# Mutating a minibinder against a Peribacillus deserti protein

The target is a DUF2642 domain-containing protein from Peribacillus deserti. Its site combines largely hydrophobic strands, a neighboring helix and a proline-rich loop.

Target sequence: MAGGRSSSSNTGGGSMDSPSGRARLAFREFLQQSVGKRALFLTAEFPFLYIGEILEIIEDYVRVAVDTTEQPVFEDRNWIIHIDAIQVLYIETEGFPKIPELKD

Starting binder sequence: NEYEERLKKAFRILKEIIEKAVEQSKEELSLELEEDEEDEEEILYITFKKPEGEKLRLFFKAESPEERKKLESLKELAKKKIEKKKKKQ

The predicted pose of the binder on its target:
């Protein structure tokens, strides 16, 4: 039995890194690297499509300072979003296209 | 419903971003596609990298058949645009 569970379970928690846990951790790290950047979000909940600055990541949640929605009355708000609710994410990065206006 | 309308708009925006990123770049871009599937959801990361390490990343997660079609369309668009740019020399 190469690399048995008993060996892993005694080494300080390496066995807690399941494939789904590593994928979620990788997504959280991607978001963390994007703190301070403007991003386009599509989420499963209202207001669905918006643009905002990523302020911080707290466990599986993202705090976003929303600056643009299709309904301006919701702008200038901080929103707390569960990362599993994010369907689309684009991080606005210098040297690449800016996110176009949501309002036609 | 409002989600479906927003999904269509998000898809159009992502297509525009991909097209502009590839067509307007003065530097050679590399394309990296990462795909995963968990619990009936298909996940796609699209990354365009510049030689200096700056990168553009798109994340798309699809569950419904319509969402999966859009995901595949974005993936194929990214591949096509990169391939076409390399051929132009």
């Amino acid at each position: 039995m190469a690399g048995g569970r008993s060996s892993s379970s005694n080494t300080g928690g390496g066995s807690m890194d399941s494939p789904s846990g590593r994928a979620r951790l990788a997504f959280r790290e991607f978001l963390q690297q994007s703190v301070g950047k403007r991003a386009l979000f599509l989420t499963a909940e209202f207001p669905f499509l918006y643009i905002g600055e990523i302020l911080e990541i707290i466990e599986d949640y993202v705090r976003v300072a929303v600056d643009t929605t299709e309904q301006p009355v919701f702008e200038d708000r901080n929103w707390i979003i569960h990362i599993d609710a994010i369907q689309v994410l684009y991080i606005e990065t210098e040297g690449f296209p800016k996110i176009p206006e949501l309002k036609d | 419903n409002e989600y479906e309308e927003r999904l269509k708009k998000a898809f159009r925006i992502l297509k525009e971003i991909i097209e502009k990123a590839v067509e307007q770049s003065k530097e050679e871009l590399s394309l990296e596609l990462e795909e995963d599937e968990e619990d009936e959801e298909e996940i796609l990361y699209i990354t365009f990298k510049k030689p200096e390490g700056e990168k553009l990343r798109l994340f798309f997660k699809a569950e419904s058949p319509e969402e999966r079609k859009k995901l595949e369309s974005l993936k194929e668009l990214a591949k096509k645009k990169i391939e076409k740019k390399k051929k132009k020399q």

The 89-residue binder lays its first helix across the site and pairs its third strand with a target strand. All structures and binding effects here, however plausible, are computed rather than measured. Each candidate is made from, and compared with, the template, meaning the best design so far. Residues belong to the binder unless assigned to the target.

## 1. Tyr3 to Phe, Ala21 to Ile

Weaker or stronger: the binder with Phe3 and Ile21?

Result: Predicted weaker, so the template stays. In the first helix, Phe3 keeps the tyrosine's packing but lacks the hydroxyl that hydrogen-bonds to target Gln87. Ile21 meets target Phe96 and Pro97, as alanine does. The missing bond or the added bulk may be responsible, even though Lys61 and Glu67 gain bonds to target Gln87.

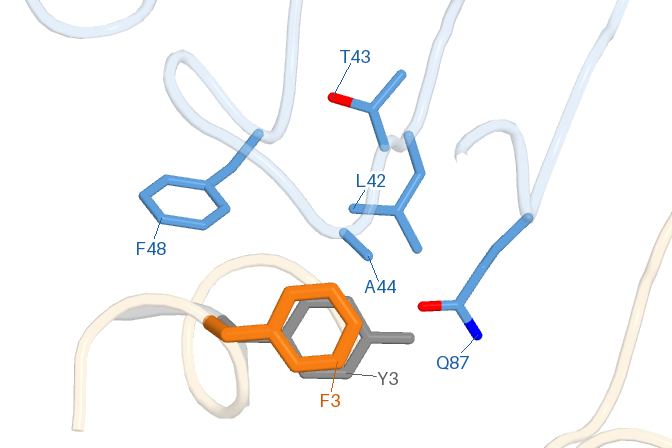
Tyr3 (gray) to Phe (orange), with target Leu42, Ala44, Phe48 and Gln87 in blue. These views use one predicted model apiece and draw its polar contacts as dashes; the text goes by what most predictions agree on, which may be fewer bonds.

## 2. Arg6 to Asn, Phe59 to Tyr

What is the net effect of giving the template Asn6 and Tyr59?

Result: A predicted gain in binding, and this candidate becomes the template. Helix residue Asn6 stays against target Phe48 and Leu49 but gives up arginine's salt bridge to target Glu70. On the third strand, Tyr59 keeps its contact with target Phe27 and backbone bond to target Leu89, while leaving target Ile86. Lys55 gains a backbone hydrogen bond to target Thr93. These contacts do not clearly explain the gain, and neither mutation can be credited alone.

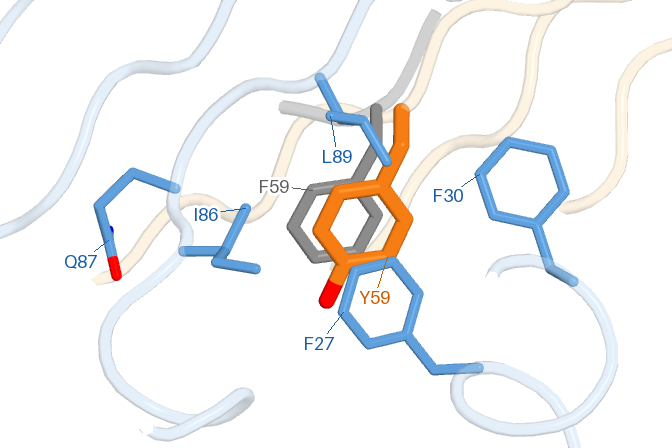
Phe59 to Tyr, with target Phe27, Ile86, Gln87 and Leu89.

## 3. Glu38 to Asn, Tyr59 to Ser

Before ordering the Asn38, Ser59 candidate, should I expect better or worse binding?

Result: Far worse, by prediction, and neither mutation is kept. Ser59 preserves the backbone bond but loses the ring's packing against target Phe27, Gln87 and Leu89. Loop residue 38 moves its hydrogen bond from the backbone of target Ser20 to that of target Pro19. Uncovering the hydrophobic patch seems the likelier cost.

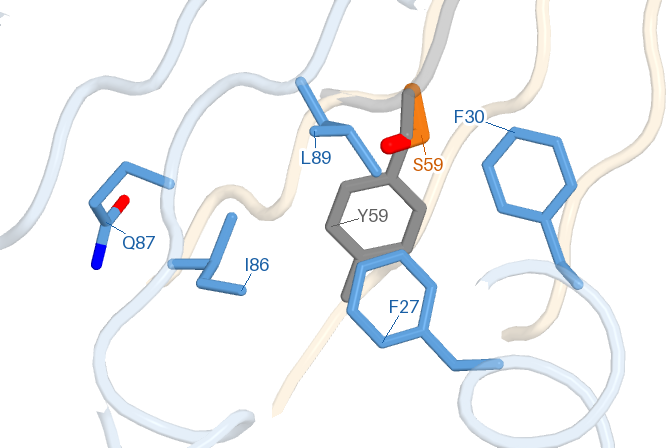
Tyr59 to Ser, with target Phe27, Gln87 and Leu89.

## 4. Glu2 to Ala, Glu38 to Asp

Is the candidate with Ala2 and Asp38 a stronger binder?

Result: No, it is predicted to bind about as well, so the template stands. At the start of the helix, Ala2 still touches target Phe48. The shorter Asp38 loses the hydrogen bond to target Ser20 and only grazes it. Neither glutamate appears essential.

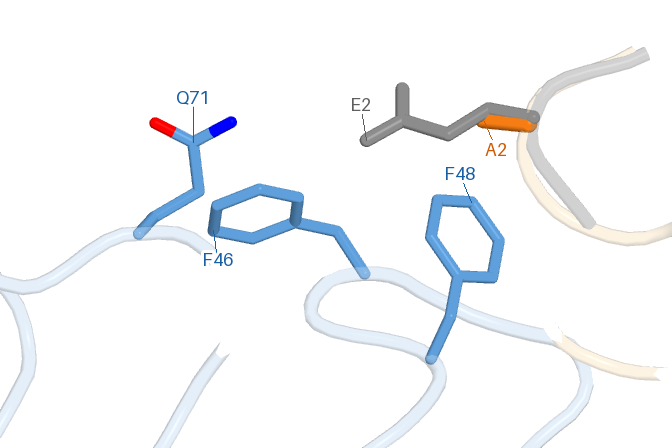
Glu2 to Ala, with target Phe46, Phe48 and Gln71.

## 5. Ile17 to Leu, Phe48 to Val

How does binding shift, if at all, with Leu17 and Val48?

Result: It shifts downward in the prediction, and the pair is dropped. Helix residue 17 extends its reach from target Tyr90 to target Pro97 and Pro100. The binder's residue 48, on the second strand, only brushes target Phe96 in either form. Elsewhere, Leu29 leaves target Phe96 and Lys55 loses its bond to target Thr93, perhaps because the smaller valine supports that region less well.

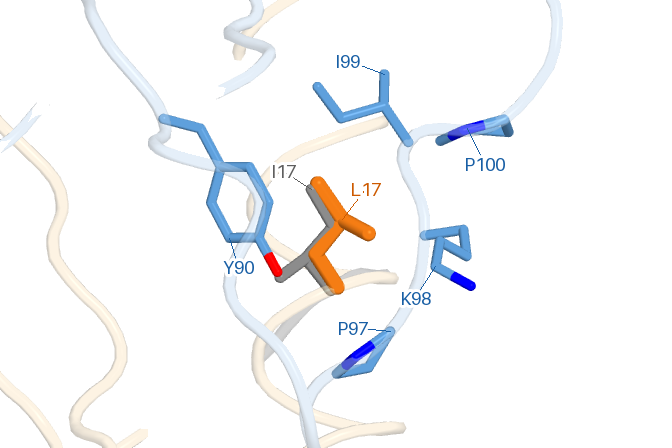
Ile17 to Leu, with target Tyr90, Pro97 and Pro100.

## 6. Glu2 to Leu, Lys61 to Asn

Is the binder weaker or stronger with Leu2 and Asn61?

Result: Neither, as modelled, and the template is unchanged. Leu2 rests on target Phe48 as glutamate does. On the third strand, Asn61 loses lysine's hydrogen bond to the backbone of target Asp84 but retains backbone pairing and packing with target Gln87. A positive charge here seems dispensable.

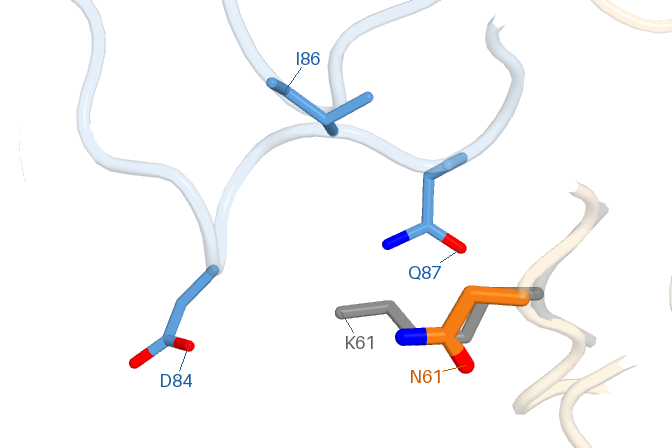
Lys61 to Asn, with target Asp84, Ile86 and Gln87.

## 7. Ala21 to Val, Lys50 to Thr

What is the net effect of introducing Val21 and Thr50?

Result: A predicted loss in binding, so both are set aside. Val21 finds no partners beyond alanine's, target Phe96 and Pro97. In a loop, Thr50 loses lysine's bond to the backbone of target Gly95 and most of its contact with target Phe96. Backbone bonds from Lys55 and Arg57 also disappear, suggesting that this end of the interface loosens.

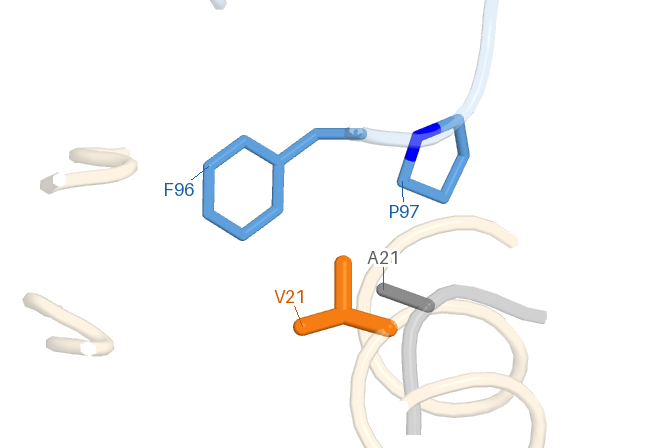
Ala21 to Val, with target Phe96 and Pro97.

## 8. Ile13 to Leu, Phe60 to Gln

I am considering the Leu13, Gln60 candidate. Does it bind better or worse than the template?

Result: Much worse; predicted binding drops sharply, and the template stays. Helix residue 13 still meets target Leu40 and Pro100, and strand residue 60 still meets target Val88. However, Leu29 loses target Phe96 and Tyr45 loses target Phe27. A polar amide replacing a ring in hydrophobic surroundings could unsettle the packing, though Leu13 may contribute.

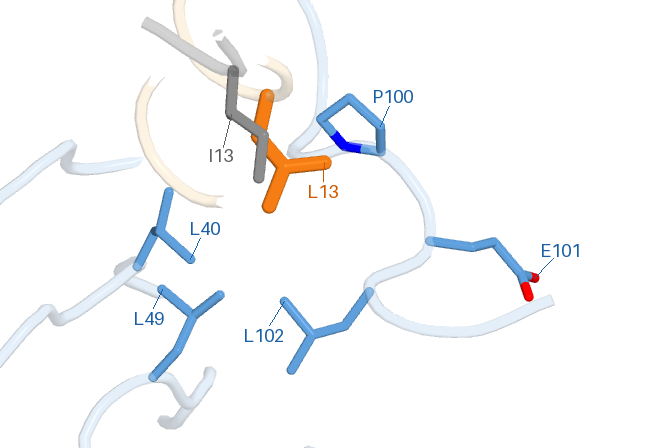
Ile13 to Leu, with target Leu40, Leu49 and Pro100.

## 9. Leu56 to Ile, Tyr59 to Ile

Do Ile56 and Ile59 make a stronger binder?

Result: No, a weaker one is predicted, and it is not kept. Both sit on the third strand. Ile56 trades target Tyr90 for target Ile91. Ile59 keeps its backbone bond and touches target Phe27 and Phe30, but no longer packs against target Gln87 or Leu89. Isoleucine, branched close to the backbone, may fit one or both places poorly.

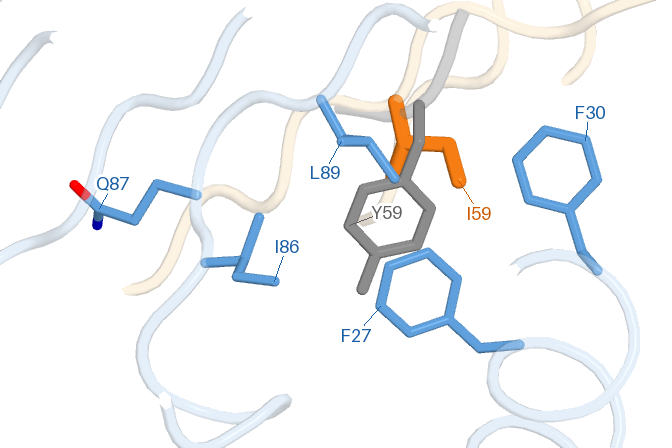
Tyr59 to Ile, with target Phe27, Phe30, Gln87 and Leu89.

## 10. Tyr3 to Trp, Phe60 to His

Can you tell me how binding shifts, if at all, with Trp3 and His60?

Result: Computed binding shifts steeply downward, so the template holds. Although larger, Trp3 loses target Leu42, Thr43 and Phe48, keeping only target Ala44 and Gln87. His60 remains beside target Val88 but is more polar than phenylalanine. Leu29 and Tyr45 lose the same contacts as in the Gln60 candidate, hinting that Phe60 supports the wider interface.

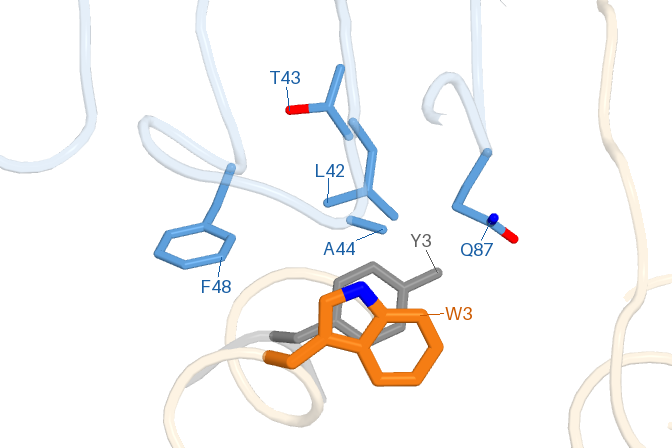
Tyr3 to Trp, with target Leu42, Thr43, Ala44, Phe48 and Gln87.

## 11. Leu58 to Val, Glu63 to Ala

Weaker or stronger: the candidate carrying Val58 and Ala63?

Result: Far weaker in the model, and it is discarded. Val58, in the middle of the third strand, still touches target Tyr90, while loop residue 63 loses only a faint contact with target Gln87. These local changes hardly explain so large a drop. Contacts with target Phe30, Thr93 and Phe96 lapse elsewhere, so the shorter valine may disturb the surrounding packing.

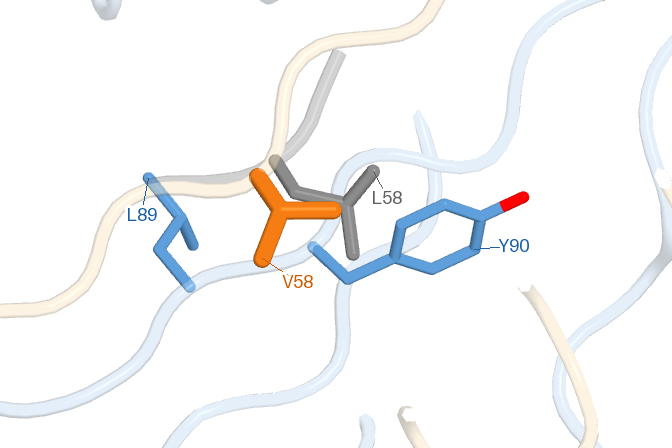
Leu58 to Val, with target Leu89 and Tyr90.

## 12. Leu14 to Ile, Lys61 to Arg

What do Ile14 and Arg61 do to binding overall?

Result: No net effect is predicted, and the template remains. Helix residue 14 keeps target Val88 and adds target Tyr90. Arg61 replaces lysine's hydrogen bond to target Asp84 with a salt bridge and stays paired with target Gln87. These conservative mutations add contacts without an evident benefit.

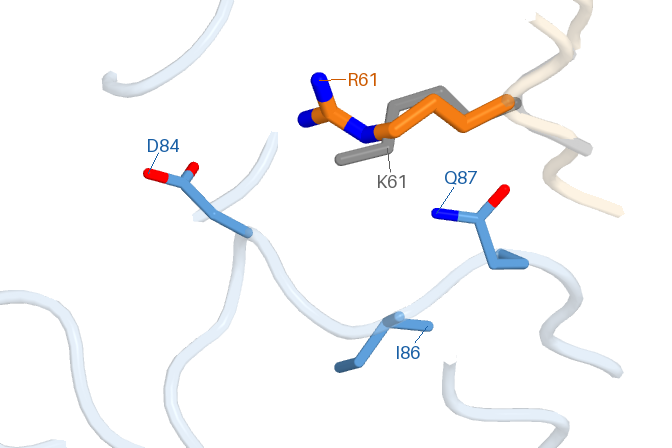
Lys61 to Arg, with target Asp84, Ile86 and Gln87.

## 13. Lys9 to Tyr, Lys61 to Asp

If I order the Tyr9, Asp61 candidate, should it bind better or worse?

Result: Far worse binding is expected, and neither mutation carries forward. Helix residue Tyr9 hydrogen-bonds to the backbone of target Leu102 and Lys103 but forfeits lysine's salt bridges with target Glu70 and Asp104. Asp61 loses the bond to target Asp84 and brings a like charge near it. Both mutations remove positive charge beside acidic target residues, a plausible reason for the loss.

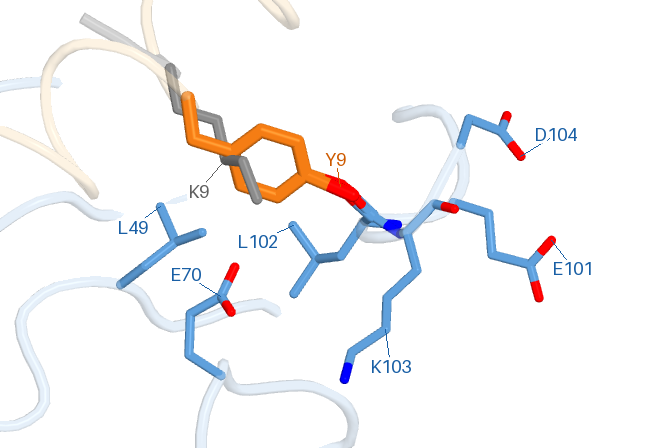
Lys9 to Tyr, with target Glu70, Leu102, Lys103 and Asp104.

## 14. Leu56 to Val, Lys61 to Gln

Is the Val56, Gln61 candidate a stronger binder?

Result: No, it is predicted to be much weaker, so the template stays. Val56 keeps target Tyr90 and Phe96 and adds target Thr93. Gln61 retains only its backbone pairing with target Gln87, and Arg57 loses its pairing with target Ile91. Since the Asn61 candidate tolerates losing the charge, poorer seating of the strand is a likelier explanation.

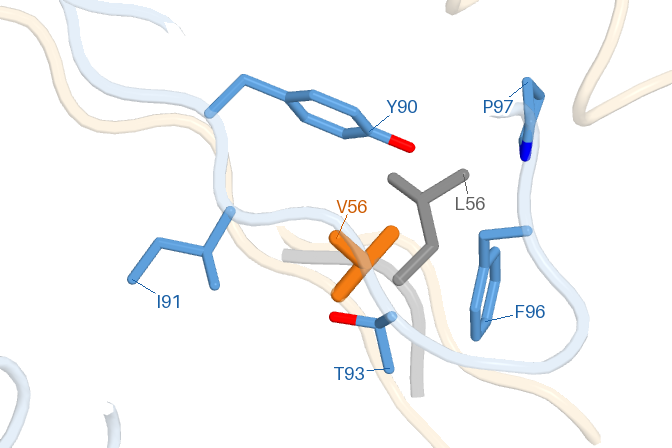
Leu56 to Val, with target Tyr90, Ile91, Thr93 and Phe96.

## 15. Ile17 to Leu, Glu38 to Ser

Which way, if any, does binding shift with Leu17 and Ser38?

Result: Predicted binding shifts upward, and this candidate becomes the template. Leu17 again adds target Pro97 and Pro100 to its contact with target Tyr90, placing a hydrophobic side chain among their rings. Ser38 lets go of target Ser20, and Tyr59 shifts its packing from target Leu89 to target Phe30. The contrast with candidate 5 suggests that Val48 hurts there, Ser38 helps here, or both; Leu17 is not tested alone.

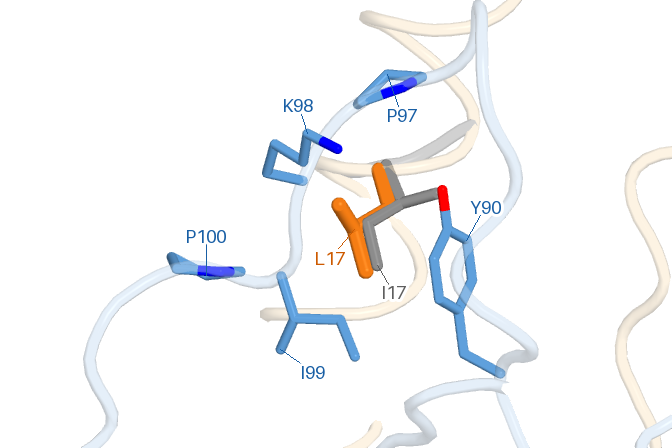
Ile17 to Leu, with target Tyr90 and Pro97 through Pro100.

## 16. Ile43 to Thr, Thr47 to Asp

Weaker or stronger: the binder with Thr43 and Asp47?

Result: Weaker, by prediction, and both are dropped. On the second strand, residue 43 loses a glancing contact with target Ala23, and residue 47 has no lasting target partner in either form. Arg57 loses its bonds to target Gln33 and Ile91. The effect may be indirect, since aspartate generally suits strands less well than threonine.

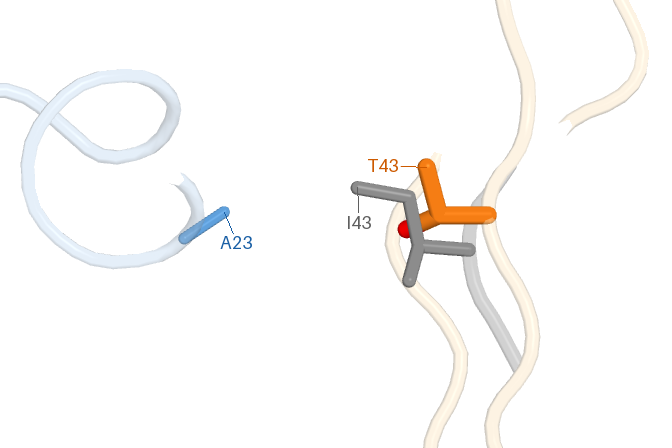
Ile43 to Thr, with target Ala23.

## 17. Leu29 to His, Arg57 to Tyr

What is the net effect when the template takes His29 and Tyr57?

Result: A large predicted loss in binding, leaving the template in place. Loop residue 29 comes away from target Phe96. Tyr57 stays against target Phe30 but lacks arginine's hydrogen bond to target Gln33 and backbone pairing with target Ile91. Losing either the hydrophobic contact or the polar anchors could account for the drop.

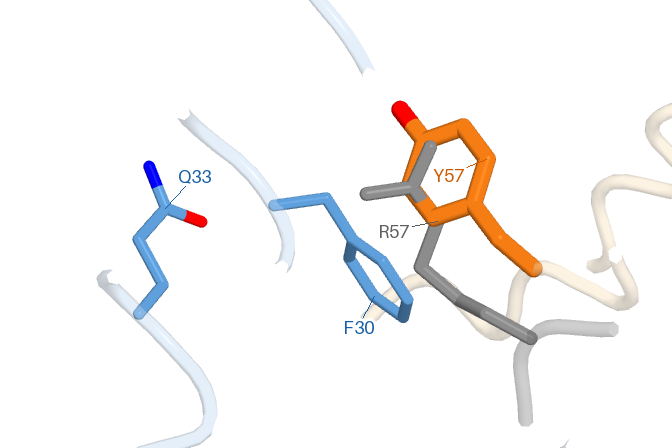
Arg57 to Tyr, with target Phe30 and Gln33.

## 18. Leu56 to Met, Tyr59 to Leu

I am weighing the Met56, Leu59 candidate. Does it bind better or worse than the template?

Result: Worse; modelled binding drops, and neither mutation is kept. Met56 preserves the contacts with target Tyr90 and Phe96. Leu59 keeps its backbone bond and target Phe27 and Phe30, but loses target Ile86 and Gln87. As with isoleucine, a hydrophobic side chain without a ring seems to cover too little of this patch, though Met56 may share the cost.

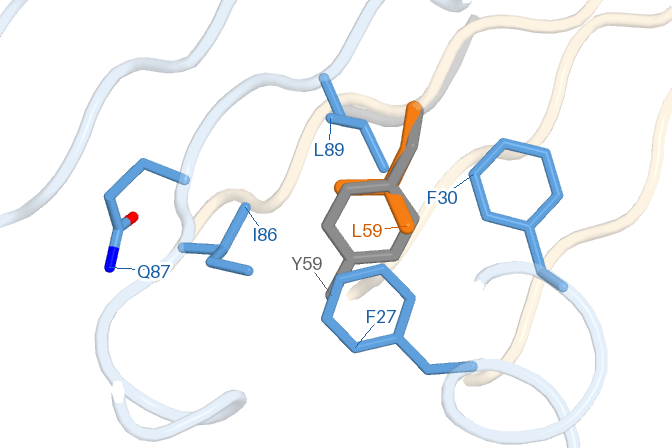
Tyr59 to Leu, with target Phe27, Phe30, Ile86 and Gln87.

## What does this target want from a binder?

The best design is candidate 15, which carries Arg6 to Asn, Ile17 to Leu, Glu38 to Ser and Phe59 to Tyr. It is predicted to bind far better than the starting design, and its interface is modelled with confidence.

Final sequence: NEYEENLKKAFRILKELIEKAVEQSKEELSLELEEDESDEEEILYITFKKPEGEKLRLYFKAESPEERKKLESLKELAKKKIEKKKKKQ

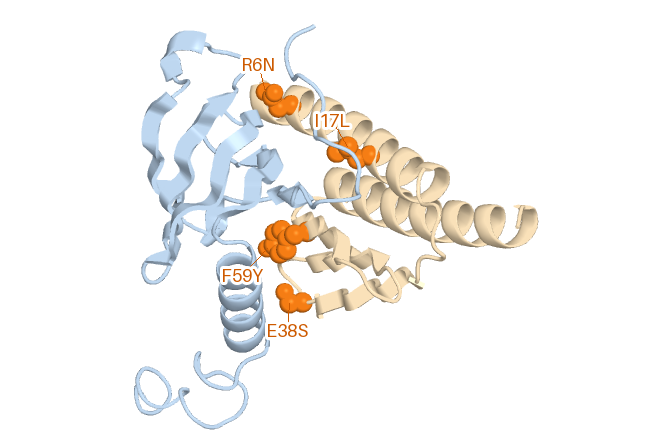
The final complex, with the target pale blue, the binder pale orange and side chains that differ from the start as orange spheres.

Because the mutations come in pairs, preferences at single positions are inferences. The predictions favor a third strand whose residues 57, 59 and 61 pair with the backbone of target Ile91, Leu89 and Gln87. They favor an aromatic ring at 59 beside target Phe27 and Phe30, leucines at 56 and 58 against target Tyr90, Phe60 on target Val88, and Arg57 reaching target Gln33. Position 61 accepts Lys, Arg or Asn, whereas the candidates with Asp or Gln fare far worse.

Along the first helix, the predictions favor Tyr3 against target Leu42 and Phe48, positively charged Lys9 near target Glu70, Leu17 against the target's prolines, and a small alanine at 21. Leu29 and Lys50 hold the target loop at its Phe96, while positions 2 and 38 allow more variety.

The changes they disfavor are removing the ring at 59, making 29 or 60 polar, stripping positive charge from both 9 and 61, and putting side chains branched near the backbone at 21, 56 or 58. Second-strand positions 43, 47 and 48 also call for care, despite having little contact with the target.